User: The target is an ABM domain-containing protein from Pseudomonas: MLVSAINTVEIHANQGRSNEVGTRLPRMLDVLNSTTPCVAYTFTASKHDNASWIVSGYWQSETQMQAHFSHPELTGFMELLWSGAISHIQFNSFVVDANEVT

The starting binder is this nanobody: QVQLVESGGGLVQPGGSLRLSCAASGFTFSDYLMNWVRQPPGKGLEWVSDIWPNGSGSTYADSVEGRFTIIRDNDKKMVYLQMTSLKTEDTAVYYCARGPNWASSNSFLFRPDYEGQGTQVTVSS

Where do they meet?

Model: The nanobody covers a helical stretch of the target, including F69, T75, M78, L81 and W82, while its CDR3 loop pairs with the target strand from I89 to S93. Numbering is sequential along each chain, with no antibody scheme. Every structure and change in binding described here is predicted, not measured.

User: Binder P100 rests against target M78. Is P100S favourable or unfavourable for binding?

Model: Strongly unfavourable, by prediction, so the starting design remains the incumbent, the best so far. The variant has no reliable placement on the target. Proline's rigid ring may help shape CDR3.

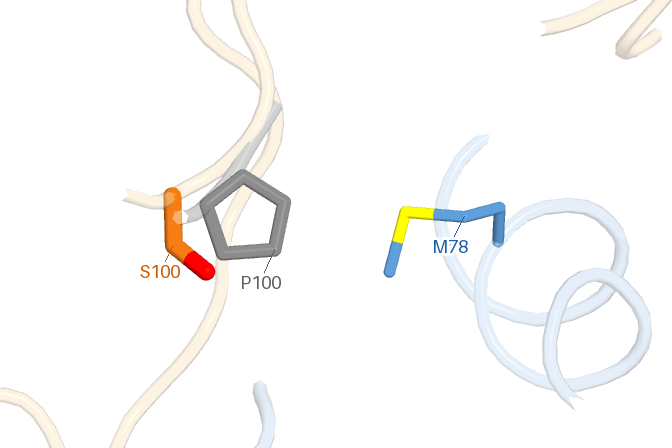
P100S, laid onto the earlier pose, with the old side chain gray, the new one orange and target M78 blue. Throughout, dashed lines are the polar contacts of just the one model drawn; the discussion ignores those that don't recur across predictions.

User: Binder S107 hydrogen-bonds to target N92. What is the net effect of S107Q?

Model: A large predicted loss in binding, so serine stays. No trustworthy pose emerges; glutamine may be too long to sit so near the target strand.

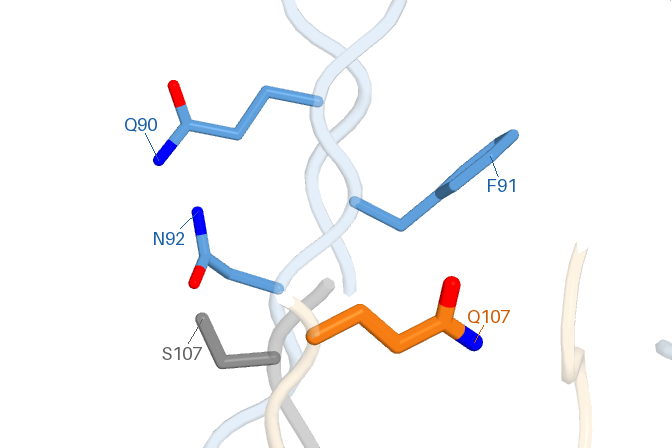
S107Q with target Q90, F91 and N92.

User: Binder F110 touches target M78 and L81 and pairs its backbone with I89. Would F110Y disrupt binding?

Model: No, it is predicted to enhance binding, and this variant becomes the incumbent. Tyrosine keeps those contacts and adds packing against target I89. The hydroxyl may seat the ring a little differently, though it shows no hydrogen bond to the target.

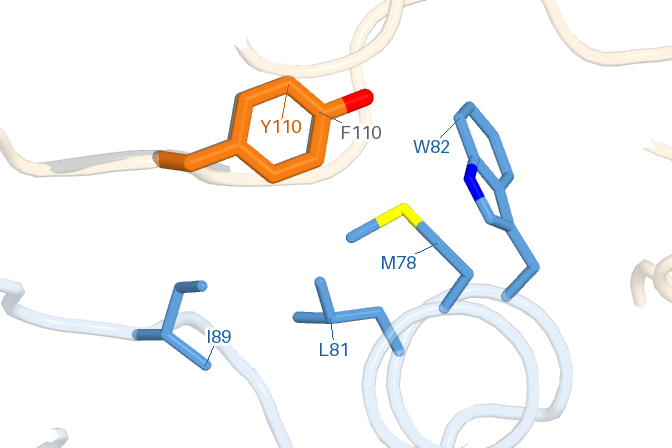
F110Y with target M78, L81, W82 and I89.

User: Binder F108 lies against target F91, and its backbone bonds to Q90 and F91. With F108S, would the binder hold on more firmly?

Model: No, less firmly in the prediction, so phenylalanine stays. Those backbone bonds survive, but the ring's packing goes, and binder N106 loses its bonds to target S93. New contacts from binder P100 and S104 apparently fail to compensate.

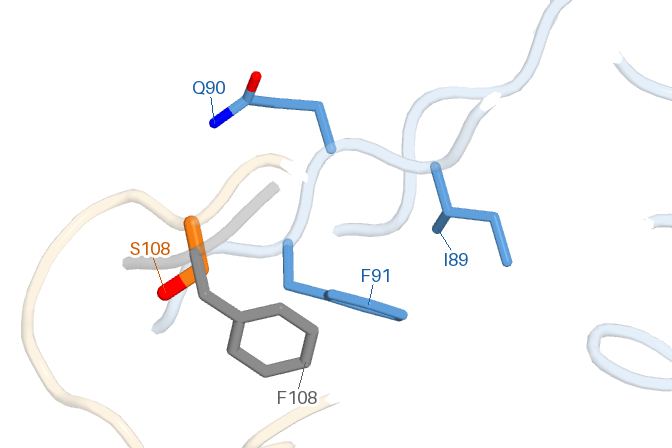
F108S with target I89, Q90 and F91.

User: Binder Y110 now contacts target M78, L81 and I89. Should I expect Y110I to leave binding intact, or change it?

Model: Expect a change, much for the worse; the incumbent stands. The variant cannot be placed with confidence. Isoleucine is hydrophobic, but its short, branched shape probably cannot replace a flat ring.

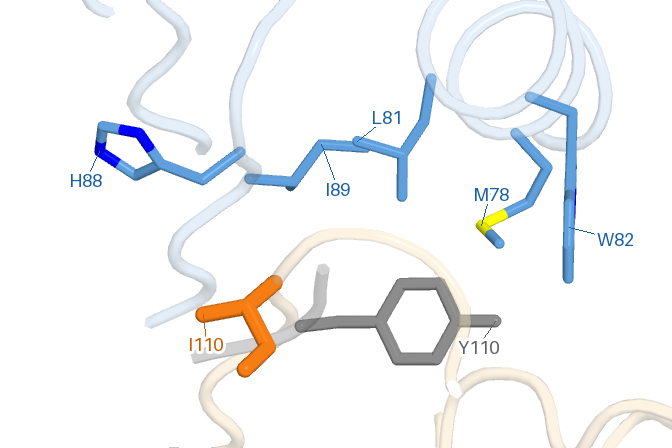
Y110I with target M78, L81 and I89.

User: Binder G99 has no consistent contact with the target. Is G99F favourable or unfavourable?

Model: Favourable for predicted binding, and it is carried forward. The ring reaches target M78, L81 and I89, probably filling vacant hydrophobic space. Binder L33 and D50 also come to touch target M78, while binder P100 and Y110 leave it.

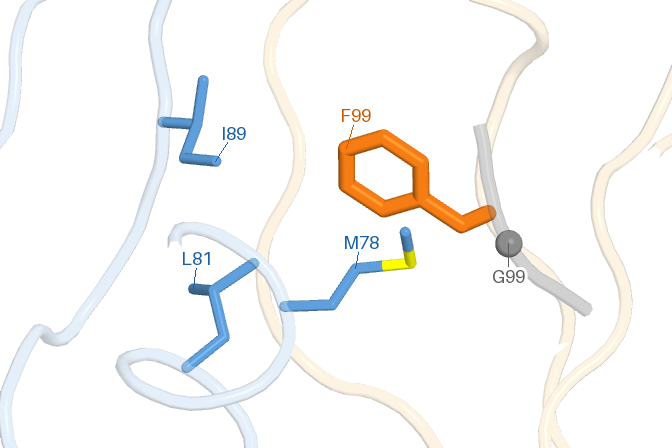
G99F with target M78, L81 and I89.

User: In this incumbent, binder F108 packs against both target I89 and F91. What is the net effect of F108S now?

Model: A large computed loss in binding, so it is dropped. This time there is no dependable pose. Both results suggest that the strand pairing benefits from side-chain packing alongside it.

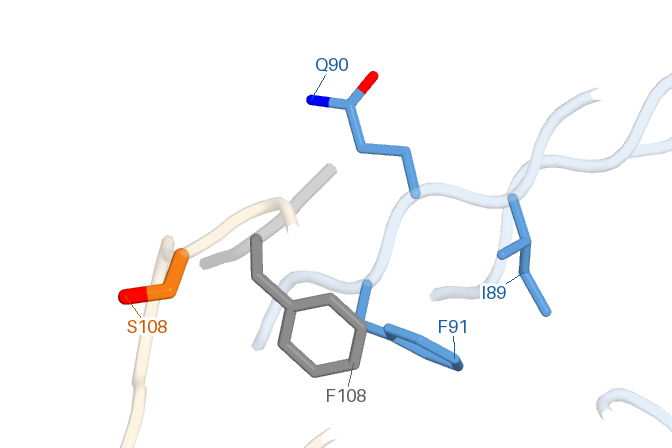
F108S with target I89, Q90 and F91.

User: Binder W52 leans on target F69 and S70. Would W52H disrupt binding?

Model: No, predicted binding looks undisturbed, and the incumbent is retained. Histidine touches only target S70, which suggests that tryptophan's contact with F69 adds little.

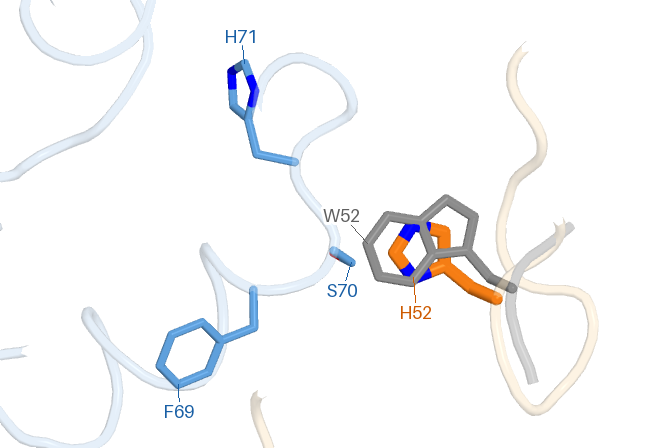
W52H with target F69, S70 and H71.

User: Binder Y110 still touches target L81 and pairs with the I89 backbone. Would Y110K give a firmer hold?

Model: No, the modelled hold is far weaker, so tyrosine stays. Lysine only grazes target L81, S87 and H88, the backbone bond to I89 disappears, and the binder shifts. A flexible, charged chain seems ill suited to this hydrophobic spot.

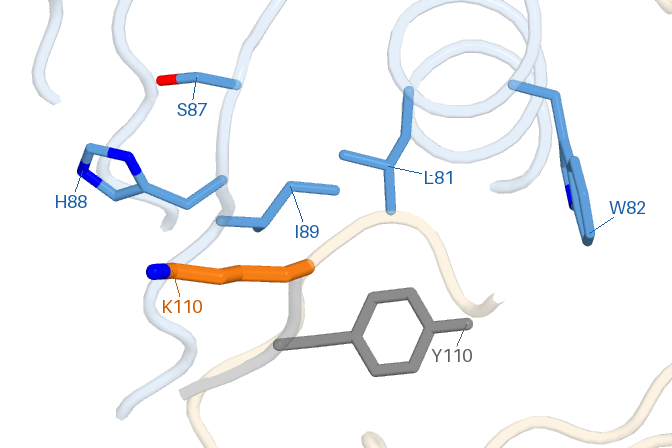
Y110K with target L81, S87, H88 and I89.

User: Binder S107 now hydrogen-bonds to target Q90, N92 and the backbone of F91. Does S107G leave binding intact, or change it?

Model: It changes predicted binding greatly for the worse and is not kept. Glycine makes a backbone bond with target F91, but the side-chain bonds vanish. Together with S107Q, this points to a need for a small, polar side chain.

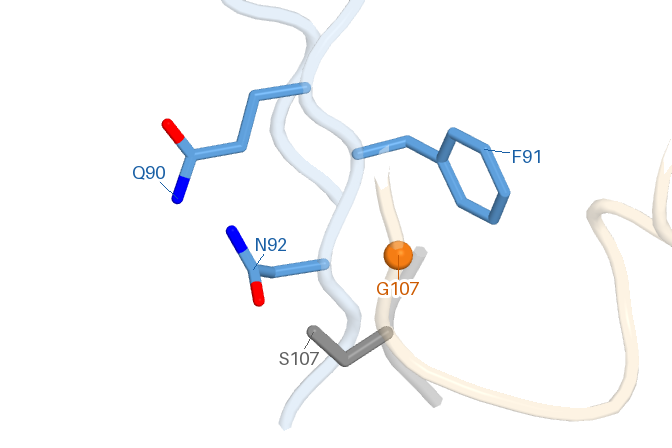
S107G with target Q90, F91 and N92.

User: Binder L33 sits against target M78. Is L33H favourable or unfavourable?

Model: Favourable, as computed, giving a new incumbent. Histidine still touches target M78, and binder W52 gains contact with target P72. A flat ring may suit methionine's sulfur, but the contacts do not clearly explain the gain.

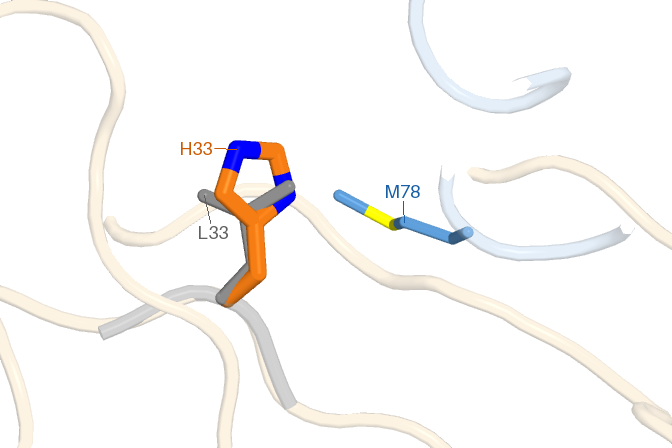
L33H with target M78.

User: Binder W102 nestles among target F69, L74, F77 and F91. What is the net effect of W102V?

Model: A large loss in predicted binding, so tryptophan stays. Valine reaches target F69 and F91 but not L74 or F77, and binder S107 loses its bond to the target F91 backbone. Valine is probably too small for this largely aromatic pocket.

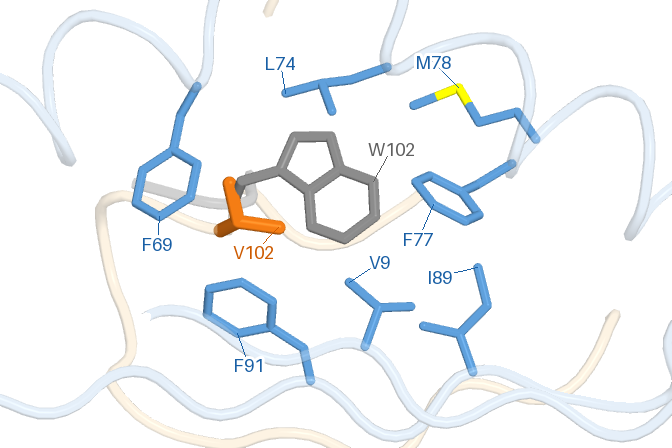
W102V with target F69, L74, F77 and F91.

User: Binder W52 currently touches target S70, P72 and T75. Would W52L disrupt binding?

Model: No, it enhances modelled binding, and leucine joins the incumbent. It keeps only the contact with target S70. Elsewhere, binder T59 loses its hydrogen bond to target T75, and binder F99 leaves target L81. The contacts do not account for this improvement.

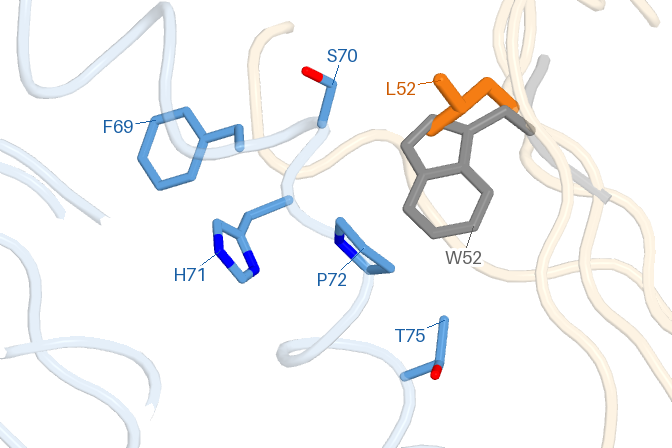
W52L with target S70, P72 and T75.

User: Binder S105 only brushes target F91 and S93. Would the S105Q variant hold on more firmly?

Model: No, about as firmly as before by prediction, so the incumbent stands. Glutamine is just as peripheral and probably faces mostly solvent.

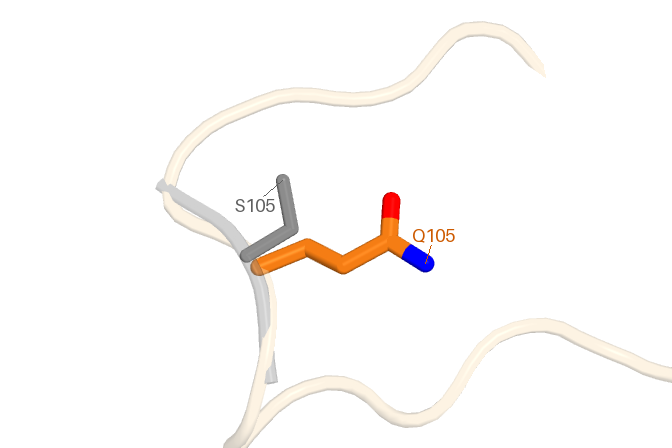
S105Q, with no target residue near enough to draw.

User: Binder N106 shares a backbone hydrogen bond with target S93. Should I expect N106R to leave binding intact?

Model: Expect a change for the worse; asparagine stays. Arginine makes no lasting target contact, and binder L45 and Y114 lose touch with target W82. Since the missing bond runs between backbones, the substitution may alter the loop's shape.

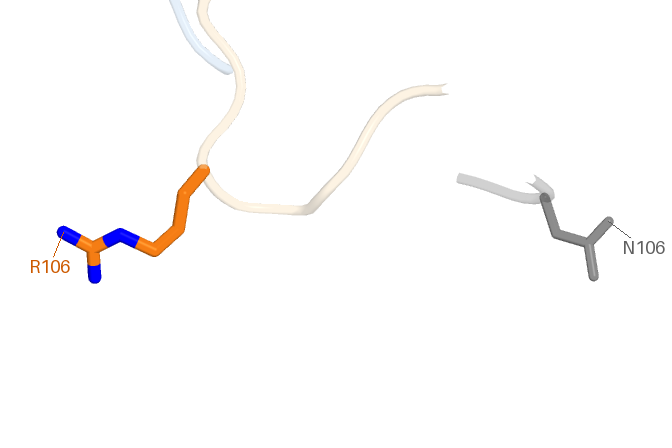
N106R, with the old binder laid onto the new pose and no target residue near enough to draw.

User: Binder F99 now contacts target M78 and I89. Is the reversion F99G favourable or unfavourable?

Model: Strongly unfavourable in the prediction, so phenylalanine stays. Glycine makes no stable contact, binder H33 and D50 leave target M78, and binder W102 leaves target L74. Binder P100 and Y110 return to target M78, but apparently cannot replace the ring.

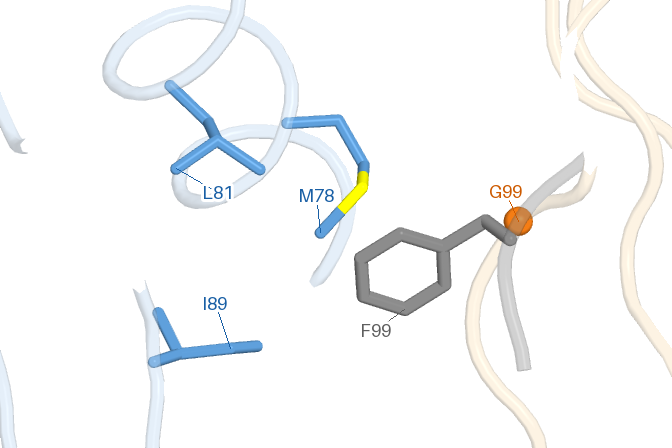
F99G with target M78, L81 and I89.

User: Binder W102 still meets target F69, L74, F77 and F91. What is the net effect of W102V with binder L52 in place?

Model: Again a large predicted loss, leaving the incumbent unchanged. Now no reliable pose appears, which supports the idea that the large indole anchors the loop.

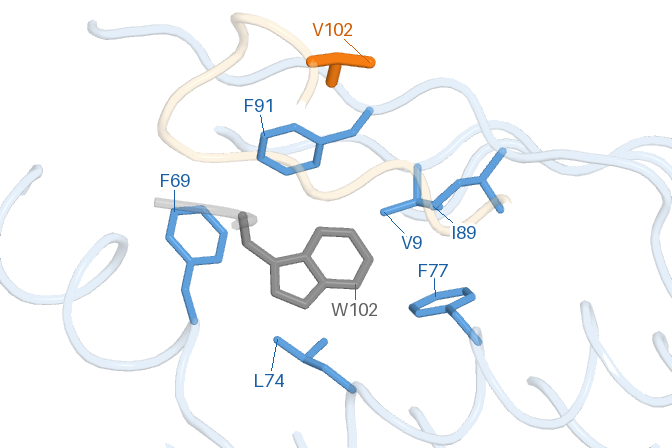
W102V, laid onto the earlier pose, with target F69, L74, F77 and F91.

User: Binder N35 lies at the fringe of target M78 and W82. Would N35F disrupt binding?

Model: Yes, predicted binding is badly disrupted, so asparagine stays. Phenylalanine does pack against both residues, but binder W47, D50 and L52 lose packing against target T75, M78 and S70, respectively. Binder D50 also ends up near target E79, another negative charge. The extra bulk probably pushes the surfaces out of fit.

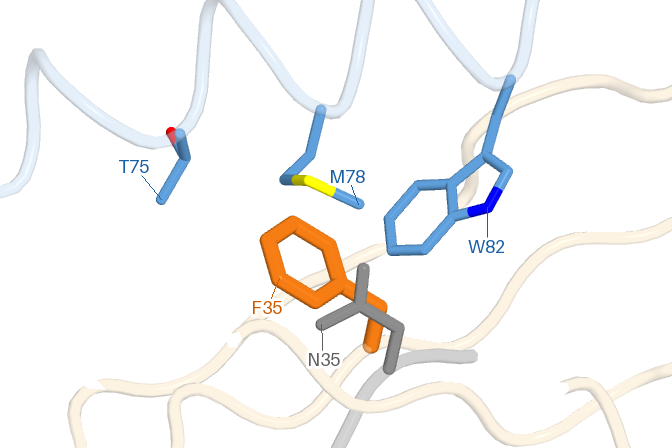
N35F with target T75, M78 and W82.

User: Which design comes out best overall?

Model: The one carrying L33H, W52L, G99F and F110Y, which has a confidently modelled interface and is predicted to bind far better than the start. Its sequence is: QVQLVESGGGLVQPGGSLRLSCAASGFTFSDYHMNWVRQPPGKGLEWVSDILPNGSGSTYADSVEGRFTIIRDNDKKMVYLQMTSLKTEDTAVYYCARFPNWASSNSFLYRPDYEGQGTQVTVSS

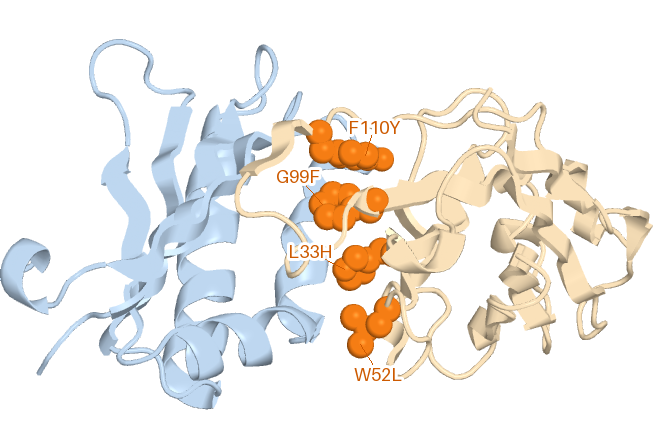
The final complex, with the target pale blue, the binder pale orange and side chains that differ from the start as orange spheres.

User: What does this target want from a binder?

Model: The predictions favour aromatic CDR3 side chains on its hydrophobic surface: binder F99 against target M78 and I89, binder W102 among target F69, L74, F77 and F91, and binder Y110 against target L81. They also favour backbone pairing along the target strand through binder N106, F108 and Y110, supported by the ring of F108, the small hydroxyl side chain of S107 and, probably, the stiffness of P100.

Outside that loop, they prefer histidine at binder position 33 and leucine at 52, while 105 tolerates glutamine. Binder V37, L45, W47, A97, P112 and Y114 surround target W82, though no variant tests them.

The predictions argue against shrinking the CDR3 aromatics, putting lysine at binder position 110 or arginine at 106, lengthening or removing the side chain at 107, and crowding position 35 with a large ring.